The target is an SHSP domain-containing protein from Deinococcus, a relative of the small heat shock proteins; the chain shown may be one domain of it. The binder is a nanobody of 122 residues, numbered here sequentially along the chain. Every structure and every outcome below comes from a structure prediction model, not from an experiment.

Target sequence: MDDLVLKRLGSLMKLREDIEVLSGTGRWTPSSDWLETDSHVILVMDLPGIDPESLEIQEEDTLLTVAGKREDLEIPGTAIHKERPGADFVREFQMPRDTMPGSAQARLRNGVLVISFEKSTKVINAE

Starting nanobody: EVQLQASGGGLVQAGGSLRLSCAASGSNIRFKYSAWYRQSPGKERELVAKSKDGITYYADSVKGRFTISNDAAKNTVDLQMNSLKPEDTAVYYCNALFIVTEGGRKHADGVWGQGTQVTVSS

The predicted pose of the binder on its target:
Amino acid sequence: MDDLVLKRLGSLMKLREDIEVLSGTGRWTPSSDWLETDSHVILVMDLPGIDPESLEIQEEDTLLTVAGKREDLEIPGTAIHKERPGADFVREFQMPRDTMPGSAQARLRNGVLVISFEKSTKVINAE
Amino acid sequence: EVQLQASGGGLVQAGGSLRLSCAASGSNIRFKYSAWYRQSPGKERELVAKSKDGITYYADSVKGRFTISNDAAKNTVDLQMNSLKPEDTAVYYCNALFIVTEGGRKHADGVWGQGTQVTVSS
């Protein structure tokens, strides 16, 4: 019973994805989480197969842009079924908190990107 | 972990020159790209110069006066600033993305350096 429900949900999600591809939205959109501690905000992004040489990270004001591409596979053959999106991604994020300029640290390891930002700790001096 | 250290700021008279240097700590690292930004009080941080794969870009306000260059032996990215003007007064920040090789595996680290103050007096 549960397996049948999961199969039906999978079919509906596949149909949605197919519609997105036909509409020209088949770009790779990696899954990501924003996390928060007392002192930091942290972006965690799953980038399976990413080529580290392709990673780009840009901060501009309150906008964070992350881009890259998967490594080319050297597997011979013609596709019978194709579900994987295009190899390139661009994700844009509005920063969820005020952060200290120049505090970003990024680490890409094993297909997982972690970017941490120090939250603003400035005390506004009303002097 | 890779860190960037910016240096070379200071006080200089208009028309003078300064050379900023941004040094990366660590071994088995390579700059993927590097950039210099600046921020004046009350203004947004702006890109001044960047270098990626041997291609350079300069903001119009500094083109012809500033030169970004790399020194692979020292793992530094430098910004040569000539013909300085009072409007160049700002805190200058370097930013870089590194490819780090450990045990034959490639990783990427992206960091900002701490700012260095440049003050140009008239």
């Amino acid at each position: 019973m549960d397996d049948l429900v999961l199969k039906r949900l999978g079919s509906l999600m596949k149909l949605r994805e197919d519609i997105e591809v036909l509409s020209g939205t088949g770009r790779w959109t990696p899954s990501s989480d924003w996390l928060e501690t007392d002192s930091h905000v942290i972006l965690v992004m799953d980038l399976p197969g990413i080529d580290p040489e392709s990673l780009e990270i840009q901060e501009e004001d309150t906008l964070l842009t992350v881009a890259g591409k998967r490594e080319d596979l050297e597997i011979p053959g013609t596709a019978i079924h194709k579900e994987r999106p295009g190899a390139d991604f661009v994700r844009e994020f509005q920063m969820p908190r005020d952060t200290m300029p120049g505090s970003a640290q990024a680490r890409l390891r094993n297909g997982v990107l972690v970017i941490s930002f120090e939250k603003s700790t400035k005390v506004i001096n009303a002097e | 972990e890779v860190q960037l250290q910016a240096s070379g700021g200071g006080l200089v008279q208009a028309g003078g020159s300064l050379r900023l240097s941004c040094a990366a700590s660590g071994s088995n690292i390579r700059f993927k790209y590097s950039a210099w930004y600046r921020q004046s009080p009350g203004k947004e941080r702006e890109l001044v110069a960047k270098s990626k794969d041997g291609i350079t870009y300069y903001a119009d306000s500094v083109k012809g006066r500033f030169t970004i260059s790399n020194d692979a032996a020292k793992n530094t990215v430098d910004l040569q600033m000539n013909s300085l003007k009072p409007e160049d007064t700002a805190v200058y920040y370097c930013n870089a993305l590194f490819i780090v090789t450990e045990g034959g595996r490639k990783h990427a680290d992206g960091v900002w350096g701490q700012g260095t103050q440049v003050t140009v007096s008239s």

In its modelled pose, the starting design leans on the target mostly through CDR3, the long loop from about residue 97 to 111. Part of that loop runs beside a target strand: the backbones of binder Ala108 and Gly110 hydrogen-bond with those of target Leu108 and Ala106. Nearby, binder Asp109 forms a salt bridge with target Arg109, and Arg105 hydrogen-bonds to target Asn110.

The other side of the site is acidic. Binder Arg30 and Lys106 both form salt bridges with target Glu53, Lys52 in CDR2 pairs with target Glu56, and the Lys32 side chain reaches the backbone of Glu53. Between these charges sit small greasy contacts: binder Ile99 against target Pro52 and Glu53, and Leu97 against target Leu55. At the framework edge, Arg45 rests on target Pro101, and Trp112 covers target Gly102 and Ala104.

Each candidate below changes two residues of the current lead.

Candidate 1: Lys106Arg and His107Asp

Lys106Arg and His107Asp, neighbors in CDR3, come out ahead in the prediction and become the current lead. Lys106 rests on target Pro52 and pairs with Glu53. Arg106 keeps both contacts and adds salt bridges with target Asp51 and Glu71. His107 lies against target Arg109; Asp107 touches both Arg109 and Leu108. Arginine's broad, positively charged end probably suits this acidic cluster, though the swaps are not tested apart.

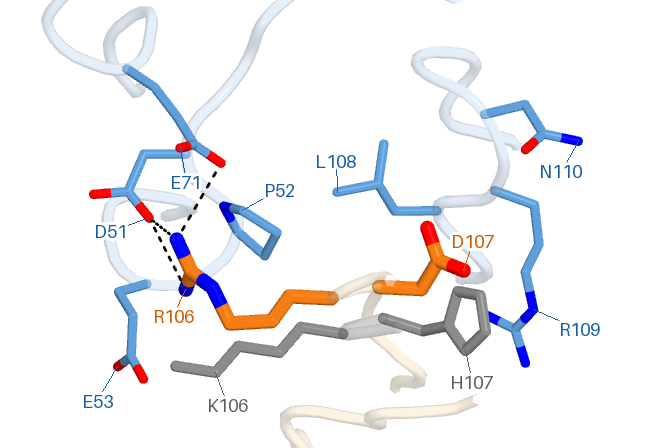
Close-up of Lys106Arg and His107Asp, with the old side chains in gray, the new ones in orange and target residues Asp51, Pro52, Glu53, Glu71, Leu108, Arg109 and Asn110 in blue. These views use one predicted model apiece and draw its polar contacts as dashes; some don't hold up in repeat predictions, and the text doesn't count them.

Candidate 2: Ile99Leu and Gly110Pro

With Ile99Leu and Gly110Pro, the candidate ranks far lower than the current lead, which stays. In the lead, Ile99 sits on target Pro52 and Glu53, while Gly110 pairs backbone to backbone with target Ala106. The model settles on no trustworthy pose for the new pair, so their contacts cannot be read. Proline is a plausible culprit, since it stiffens the chain and lacks the backbone hydrogen other residues carry, but Ile99Leu may contribute too.

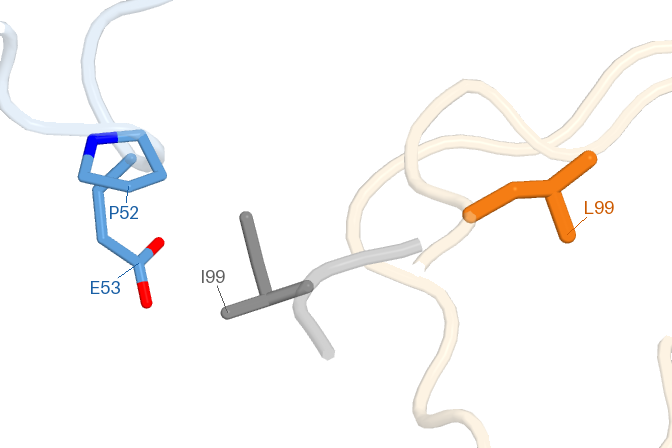
Close-up of Ile99Leu, with the variant laid onto the earlier design's pose, near target residues Pro52 and Glu53.

Candidate 3: Asp107Gly and Gly110Glu

Asp107Gly and Gly110Glu together make a better predicted binder, and both carry forward into the current lead. Asp107 gives up its contact with target Arg109, and Gly107 only grazes Pro52 and Leu108. In exchange, binder Glu102 forms a salt bridge with Arg109, and Val100 settles against the same residue. Glu110 keeps the backbone pairing with target Ala106. Removing the side chain at 107 may make room for Glu102 to meet the arginine's positive charge.

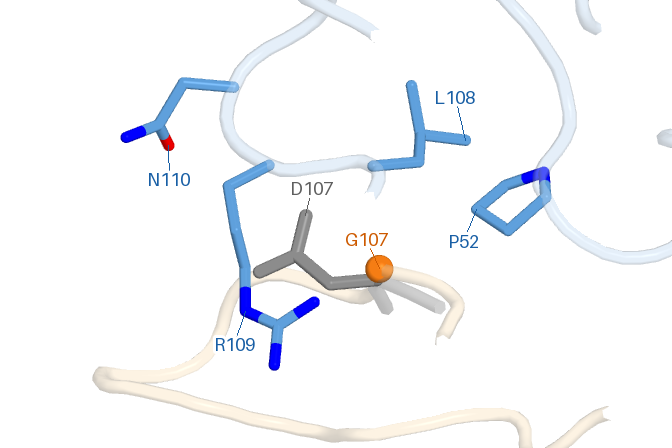
Close-up of Asp107Gly, with target residues Pro52, Leu108, Arg109 and Asn110.

Candidate 4: Leu97Phe and Glu110Leu

The swaps Leu97Phe and Glu110Leu outperform the current lead in silico and replace it. Leu97 has only a marginal touch on target Leu55, while Phe97 lies firmly against it. At 110, the backbone pairing with target Ala106 survives, and the leucine side chain now covers that alanine, which the glutamate did not. Binder Trp112 also gains hydrogen bonds, one from its side chain to the backbone of target Ala104 and one from its own backbone to Gln105. Val100 loses its contact with Arg109. More greasy surface against nonpolar target residues is a reasonable explanation, shared between the two swaps.

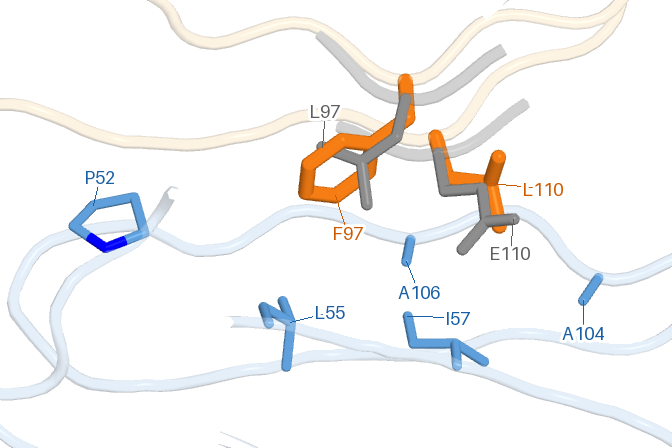
Close-up of Leu97Phe and Glu110Leu, with target residues Pro52, Leu55, Ile57, Ala104 and Ala106.

Candidate 5: Gly103Asn and Val111Leu

Gly103Asn, in the middle of CDR3, and Val111Leu, near its end, rank higher than the current lead and are both kept. Neither changes much at the interface. Residue 103 has no lasting target contact before or after, and residue 111 merely grazes target Gln105 in both versions. The contacts do not explain the gain.

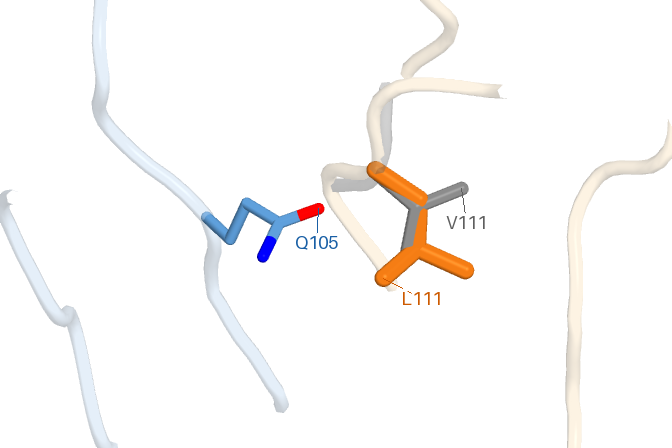
Close-up of Val111Leu, with target residue Gln105.

Candidate 6: Arg106Ile and Gly107Phe

Arg106Ile and Gly107Phe are expected to hurt badly, and the current lead stands. Ile106 still rests on target Pro52 but, being uncharged, drops the salt bridges with Asp51 and Glu71. Phe107 lies on target Arg109, where Glu102 loses its salt bridge; Arg105 also lets go of Asn110. The lost charge pairs are the likeliest reason, though the blame cannot be divided between the swaps.

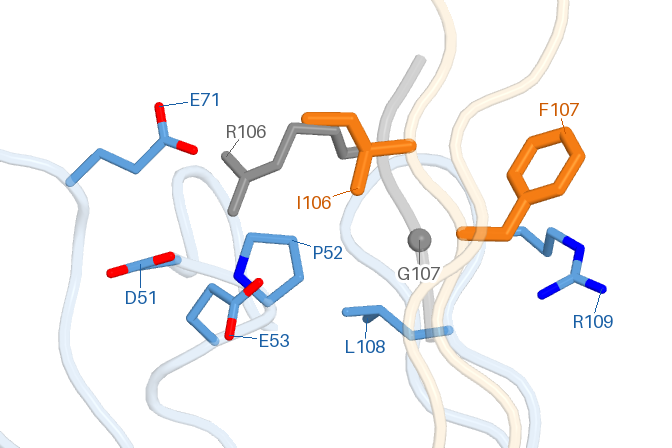
Close-up of Arg106Ile and Gly107Phe, with target residues Asp51, Pro52, Glu53, Glu71, Leu108 and Arg109.

Candidate 7: Arg105Phe and Gly107Phe

This time Gly107Phe is paired with Arg105Phe, and the candidate comes out behind in the prediction, leaving the current lead in place. Arg105 hydrogen-bonds to target Asn110; Phe105 finds no lasting contact. Phe107 again covers target Arg109 while the salt bridge from Glu102 disappears. Exchanging polar contacts for aromatic bulk seems a poor trade beside a charged residue.

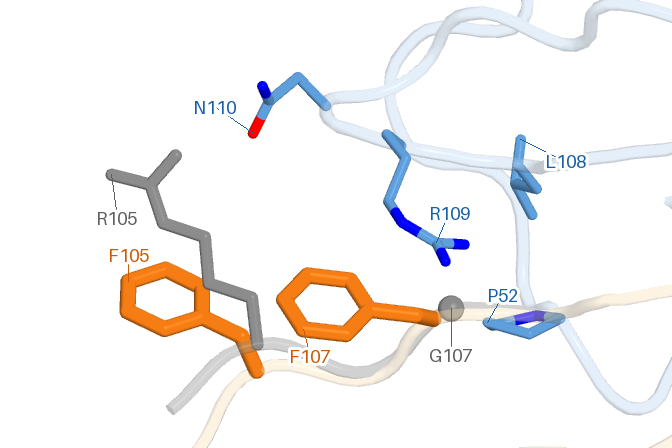
Close-up of Arg105Phe and Gly107Phe, with target residues Pro52, Leu108, Arg109 and Asn110.

Candidate 8: Ile99Arg and Gly107Asn

Ile99Arg with Gly107Asn gives a poorer predicted binder, so neither swap is kept. On paper the contacts look richer. Arg99 stays on target Pro52 and Glu53, adds a salt bridge with Glu53, and its side chain hydrogen-bonds to the backbone of Pro52, Glu53 and Leu55. Asn107 lies on target Arg109. These gains do not explain the result; one possibility is that Glu53, already paired with binder Arg30, has little use for another positive charge.

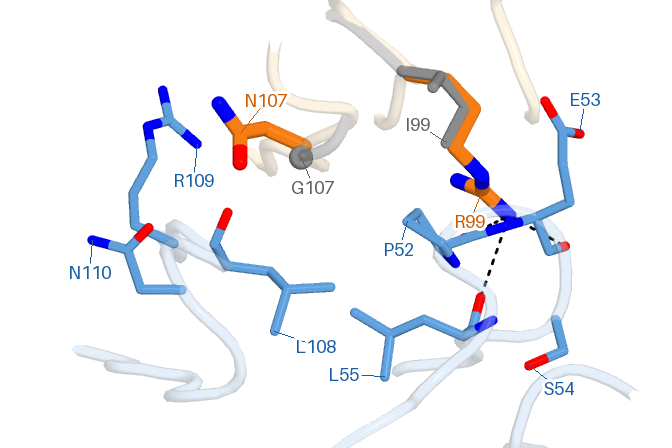
Close-up of Ile99Arg and Gly107Asn, with target residues Pro52, Glu53, Ser54, Leu55, Leu108, Arg109 and Asn110.

Candidate 9: Lys52Arg and Gly107Leu

Lys52Arg in CDR2 and Gly107Leu in CDR3 underperform the current lead in silico, and it carries on unchanged. Arg52 keeps the salt bridge with target Glu56 and adds a hydrogen bond to the backbone of Ile57, so nothing at this position accounts for the drop. Leu107 covers target Arg109 as Glu102 loses its salt bridge there, and Trp112 loses its backbone bond to Gln105. The trouble may therefore lie nearer to 107.

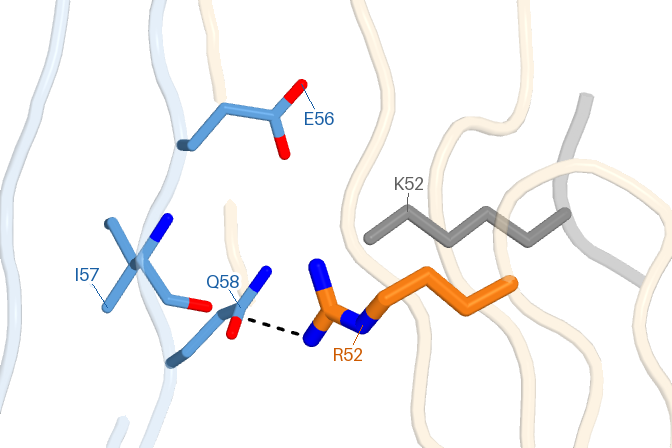
Close-up of Lys52Arg, with target residues Glu56, Ile57 and Gln58.

Candidate 10: Arg106Tyr and Leu110Phe

Arg106Tyr and Leu110Phe rank lower together, and the current lead remains. Tyr106 only brushes target Pro52 and has no charge to offer Asp51 or Glu71. Phe110 keeps everything Leu110 had: contact with target Ala104 and Ala106, plus the backbone pairing with Ala106. The loss at 106 is thus the more visible explanation, though not an isolated one.

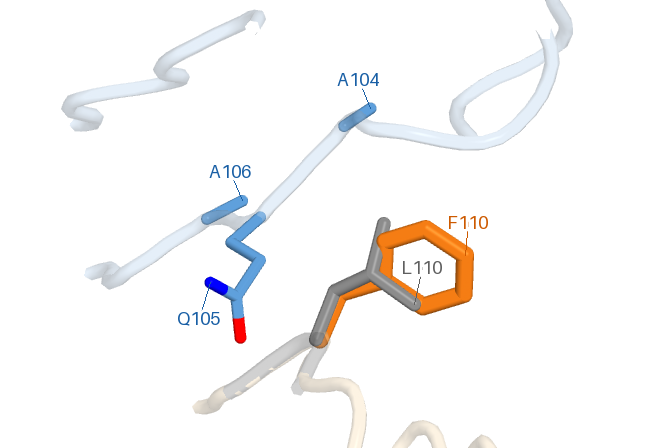
Close-up of Leu110Phe, with target residues Ala104, Gln105 and Ala106.

Candidate 11: Arg106Gln and Leu110Gln

Swapping in Arg106Gln and Leu110Gln leaves the prediction about level, so the current lead is retained. Gln106 gives up both salt bridges and barely meets target Pro52. Gln110 preserves the backbone pairing with target Ala106 but not the side-chain cover on the alanines. Lys32 and Lys52 lose their polar contacts as well, while Glu102 and Ala108 gain packing, on Arg109 and Pro52 respectively. The contacts suggest a decline that the prediction does not show, a caution against treating the Arg106 salt bridges as indispensable.

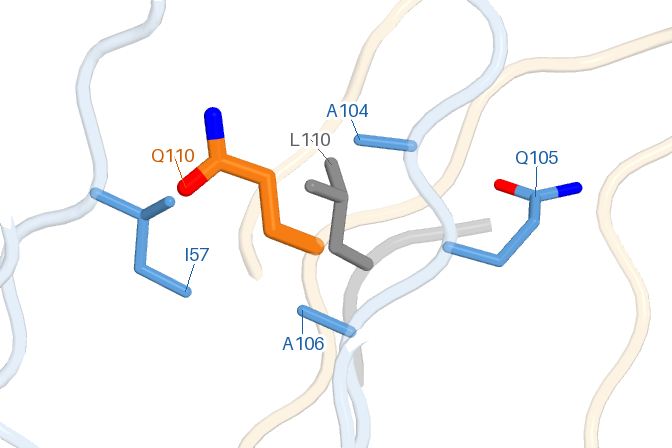
Close-up of Leu110Gln, with target residues Ile57, Ala104, Gln105 and Ala106.

Candidate 12: Arg106Ile and Leu111Asn

Arg106Ile returns, now beside Leu111Asn, and the pair is expected to hurt; the current lead holds. Ile106 keeps its place on target Pro52 without the salt bridges to Asp51 and Glu71. Asn111 gains a hydrogen bond to target Gln105, yet the backbone bond from Trp112 to that same residue is lost. A greasy side chain facing two acids is a plausible weakness.

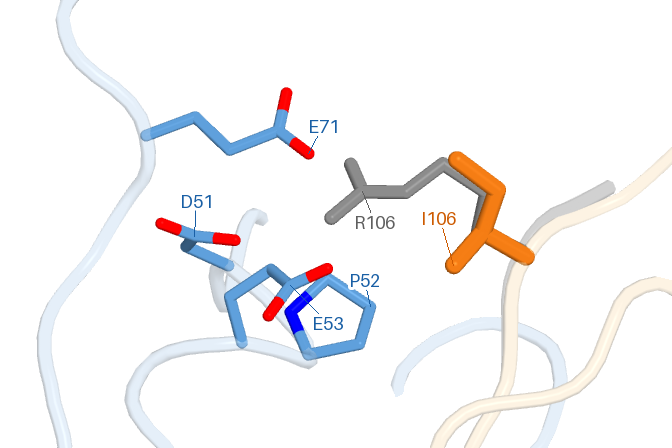
Close-up of Arg106Ile, with target residues Asp51, Pro52, Glu53 and Glu71.

Candidate 13: Ile99Thr and Gly107Lys

The combination of Ile99Thr and Gly107Lys falls far behind the current lead in the prediction and is dropped. Thr99 still touches target Pro52 and Glu53 and adds a hydrogen bond to Glu53. Lys107, however, places a positive charge close to target Arg109, and Glu102 loses its salt bridge with that arginine. Arg106 also shifts to Glu53, leaving Asp51 and Glu71. Repulsion between like charges is a likely part of the cost.

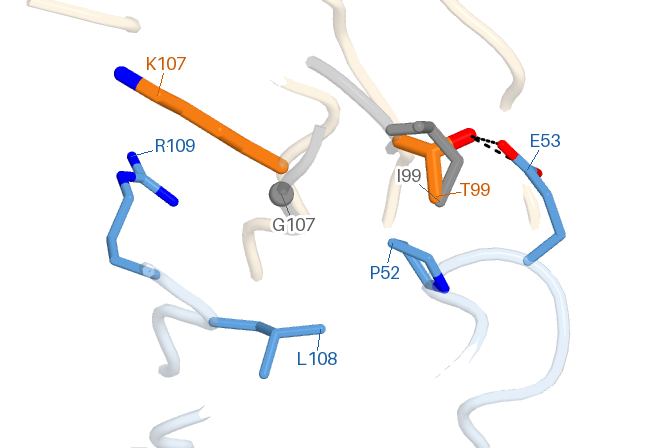
Close-up of Ile99Thr and Gly107Lys, with target residues Pro52, Glu53, Leu108 and Arg109.

Candidate 14: Lys52Trp and Gly107Met

Lys52Trp and Gly107Met make a poorer predicted binder, and the current lead stays. Trp52 has no lasting contact, so the salt bridge between Lys52 and target Glu56 is gone. Met107 covers target Arg109, and Glu102 again loses its pairing there. Two lost charge pairs fit the result, one near each swap.

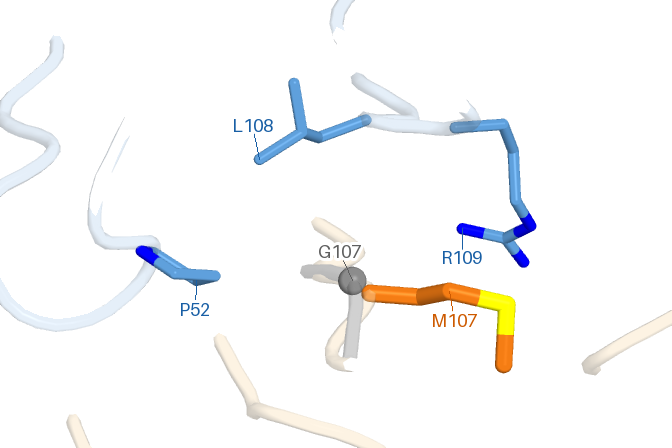
Close-up of Gly107Met, with target residues Pro52, Leu108 and Arg109.

Candidate 15: Gly107His and Ala108Asp

Gly107His and Ala108Asp rank far below the current lead, which is left as it was. Ala108 pairs with the backbone of target Leu108, packs on it, and makes a further backbone bond to Arg109; Asp108 only grazes both residues. His107 lies on Arg109. The whole binder is modelled in a different pose, so the decline cannot be pinned on one contact. A larger, charged side chain may simply not suit this close stretch.

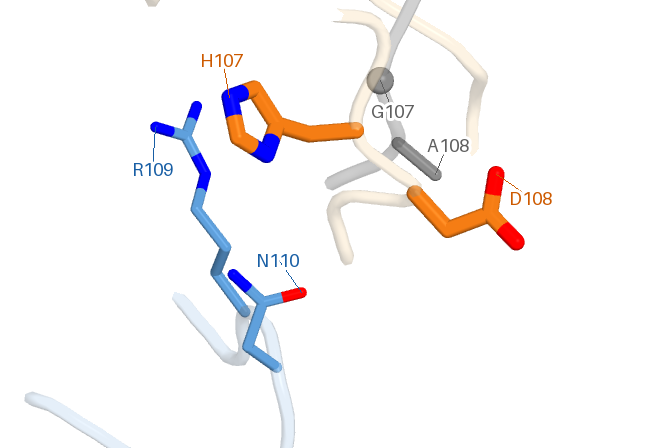
Close-up of Gly107His and Ala108Asp, with the old binder laid onto the new pose, near target residues Arg109 and Asn110.

Candidate 16: Lys32Ser and Phe97Arg

Lys32Ser in CDR1 and Phe97Arg in CDR3 come out behind, and neither is adopted. Ser32 is too short to keep the hydrogen bond to the backbone of target Glu53. Arg97 reaches the backbone of Glu53 and Leu55 but gives up the aromatic contact with Leu55. Leu110 also loses its hold on target Ala104 and Ala106. The new polar contacts apparently do not repay the lost greasy ones.

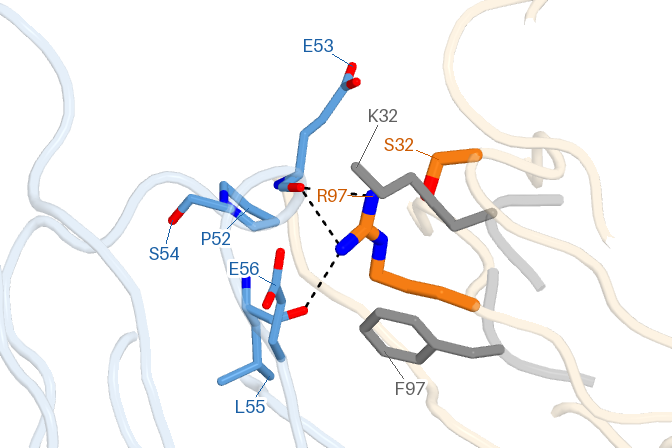
Close-up of Lys32Ser and Phe97Arg, with target residues Pro52, Glu53, Ser54, Leu55 and Glu56.

The best design

The best design is the lead set by candidate 5. It differs from the start by Leu97Phe, Gly103Asn, Lys106Arg, His107Gly, Gly110Leu and Val111Leu, and it ranks far higher than the start in the prediction.

Final nanobody: EVQLQASGGGLVQAGGSLRLSCAASGSNIRFKYSAWYRQSPGKERELVAKSKDGITYYADSVKGRFTISNDAAKNTVDLQMNSLKPEDTAVYYCNAFFIVTENGRRGADLLWGQGTQVTVSS

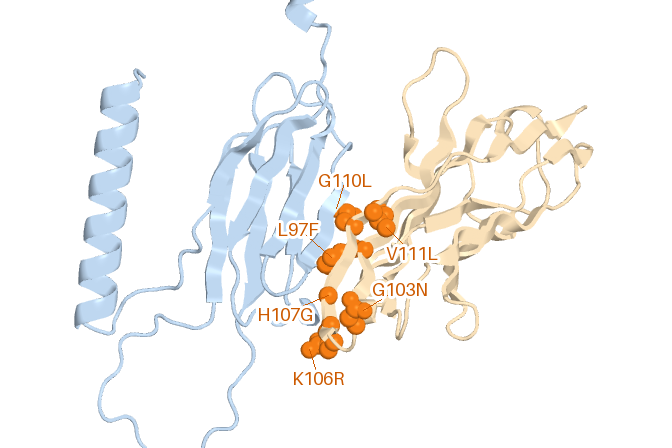
The whole final complex, with the target in pale blue, the binder in pale orange and the side chains that differ from the start as orange spheres.

What this target wants from a binder

The predictions favor a CDR3 that lies close along the target strand from Ala106 to Arg109. Small Ala108 serves the backbone pairing there, and the one larger, charged replacement, tried with a second swap, fares far worse. At 110, leucine adds cover over Ala104 and Ala106. Phenylalanine and glutamine keep the pairing without improving the design, while proline appears in a candidate with no reliable pose.

Position 107 gives the most repeated lesson. Glycine is favored, and Phe, Asn, Leu, Lys, Met and His all appear in candidates that fall behind, though always with a partner swap. Most of them coincide with the loss of the Glu102 salt bridge to target Arg109. Acidic side chains suit that arginine, as Glu102 and the never-varied Asp109 show; a lysine beside it is best avoided.

Around target Asp51, Glu53, Glu56 and Glu71, positive charge is the natural match. Arg106 is the preferred choice, but the level result with glutamine keeps that advice tentative. Lys52 is worth keeping, as are Arg30, which is never varied, and Lys32, whose one replacement comes with another change.

Greasy contacts fill the gaps: an aromatic at 97 against Leu55, and isoleucine at 99 against Pro52 and Glu53. Leu, Arg and Thr at 99 all sit in losing pairs, so isoleucine is the safer choice, not a proven need. Above all, an added contact is no guarantee of a better prediction, since several candidates gain hydrogen bonds or salt bridges and still rank lower.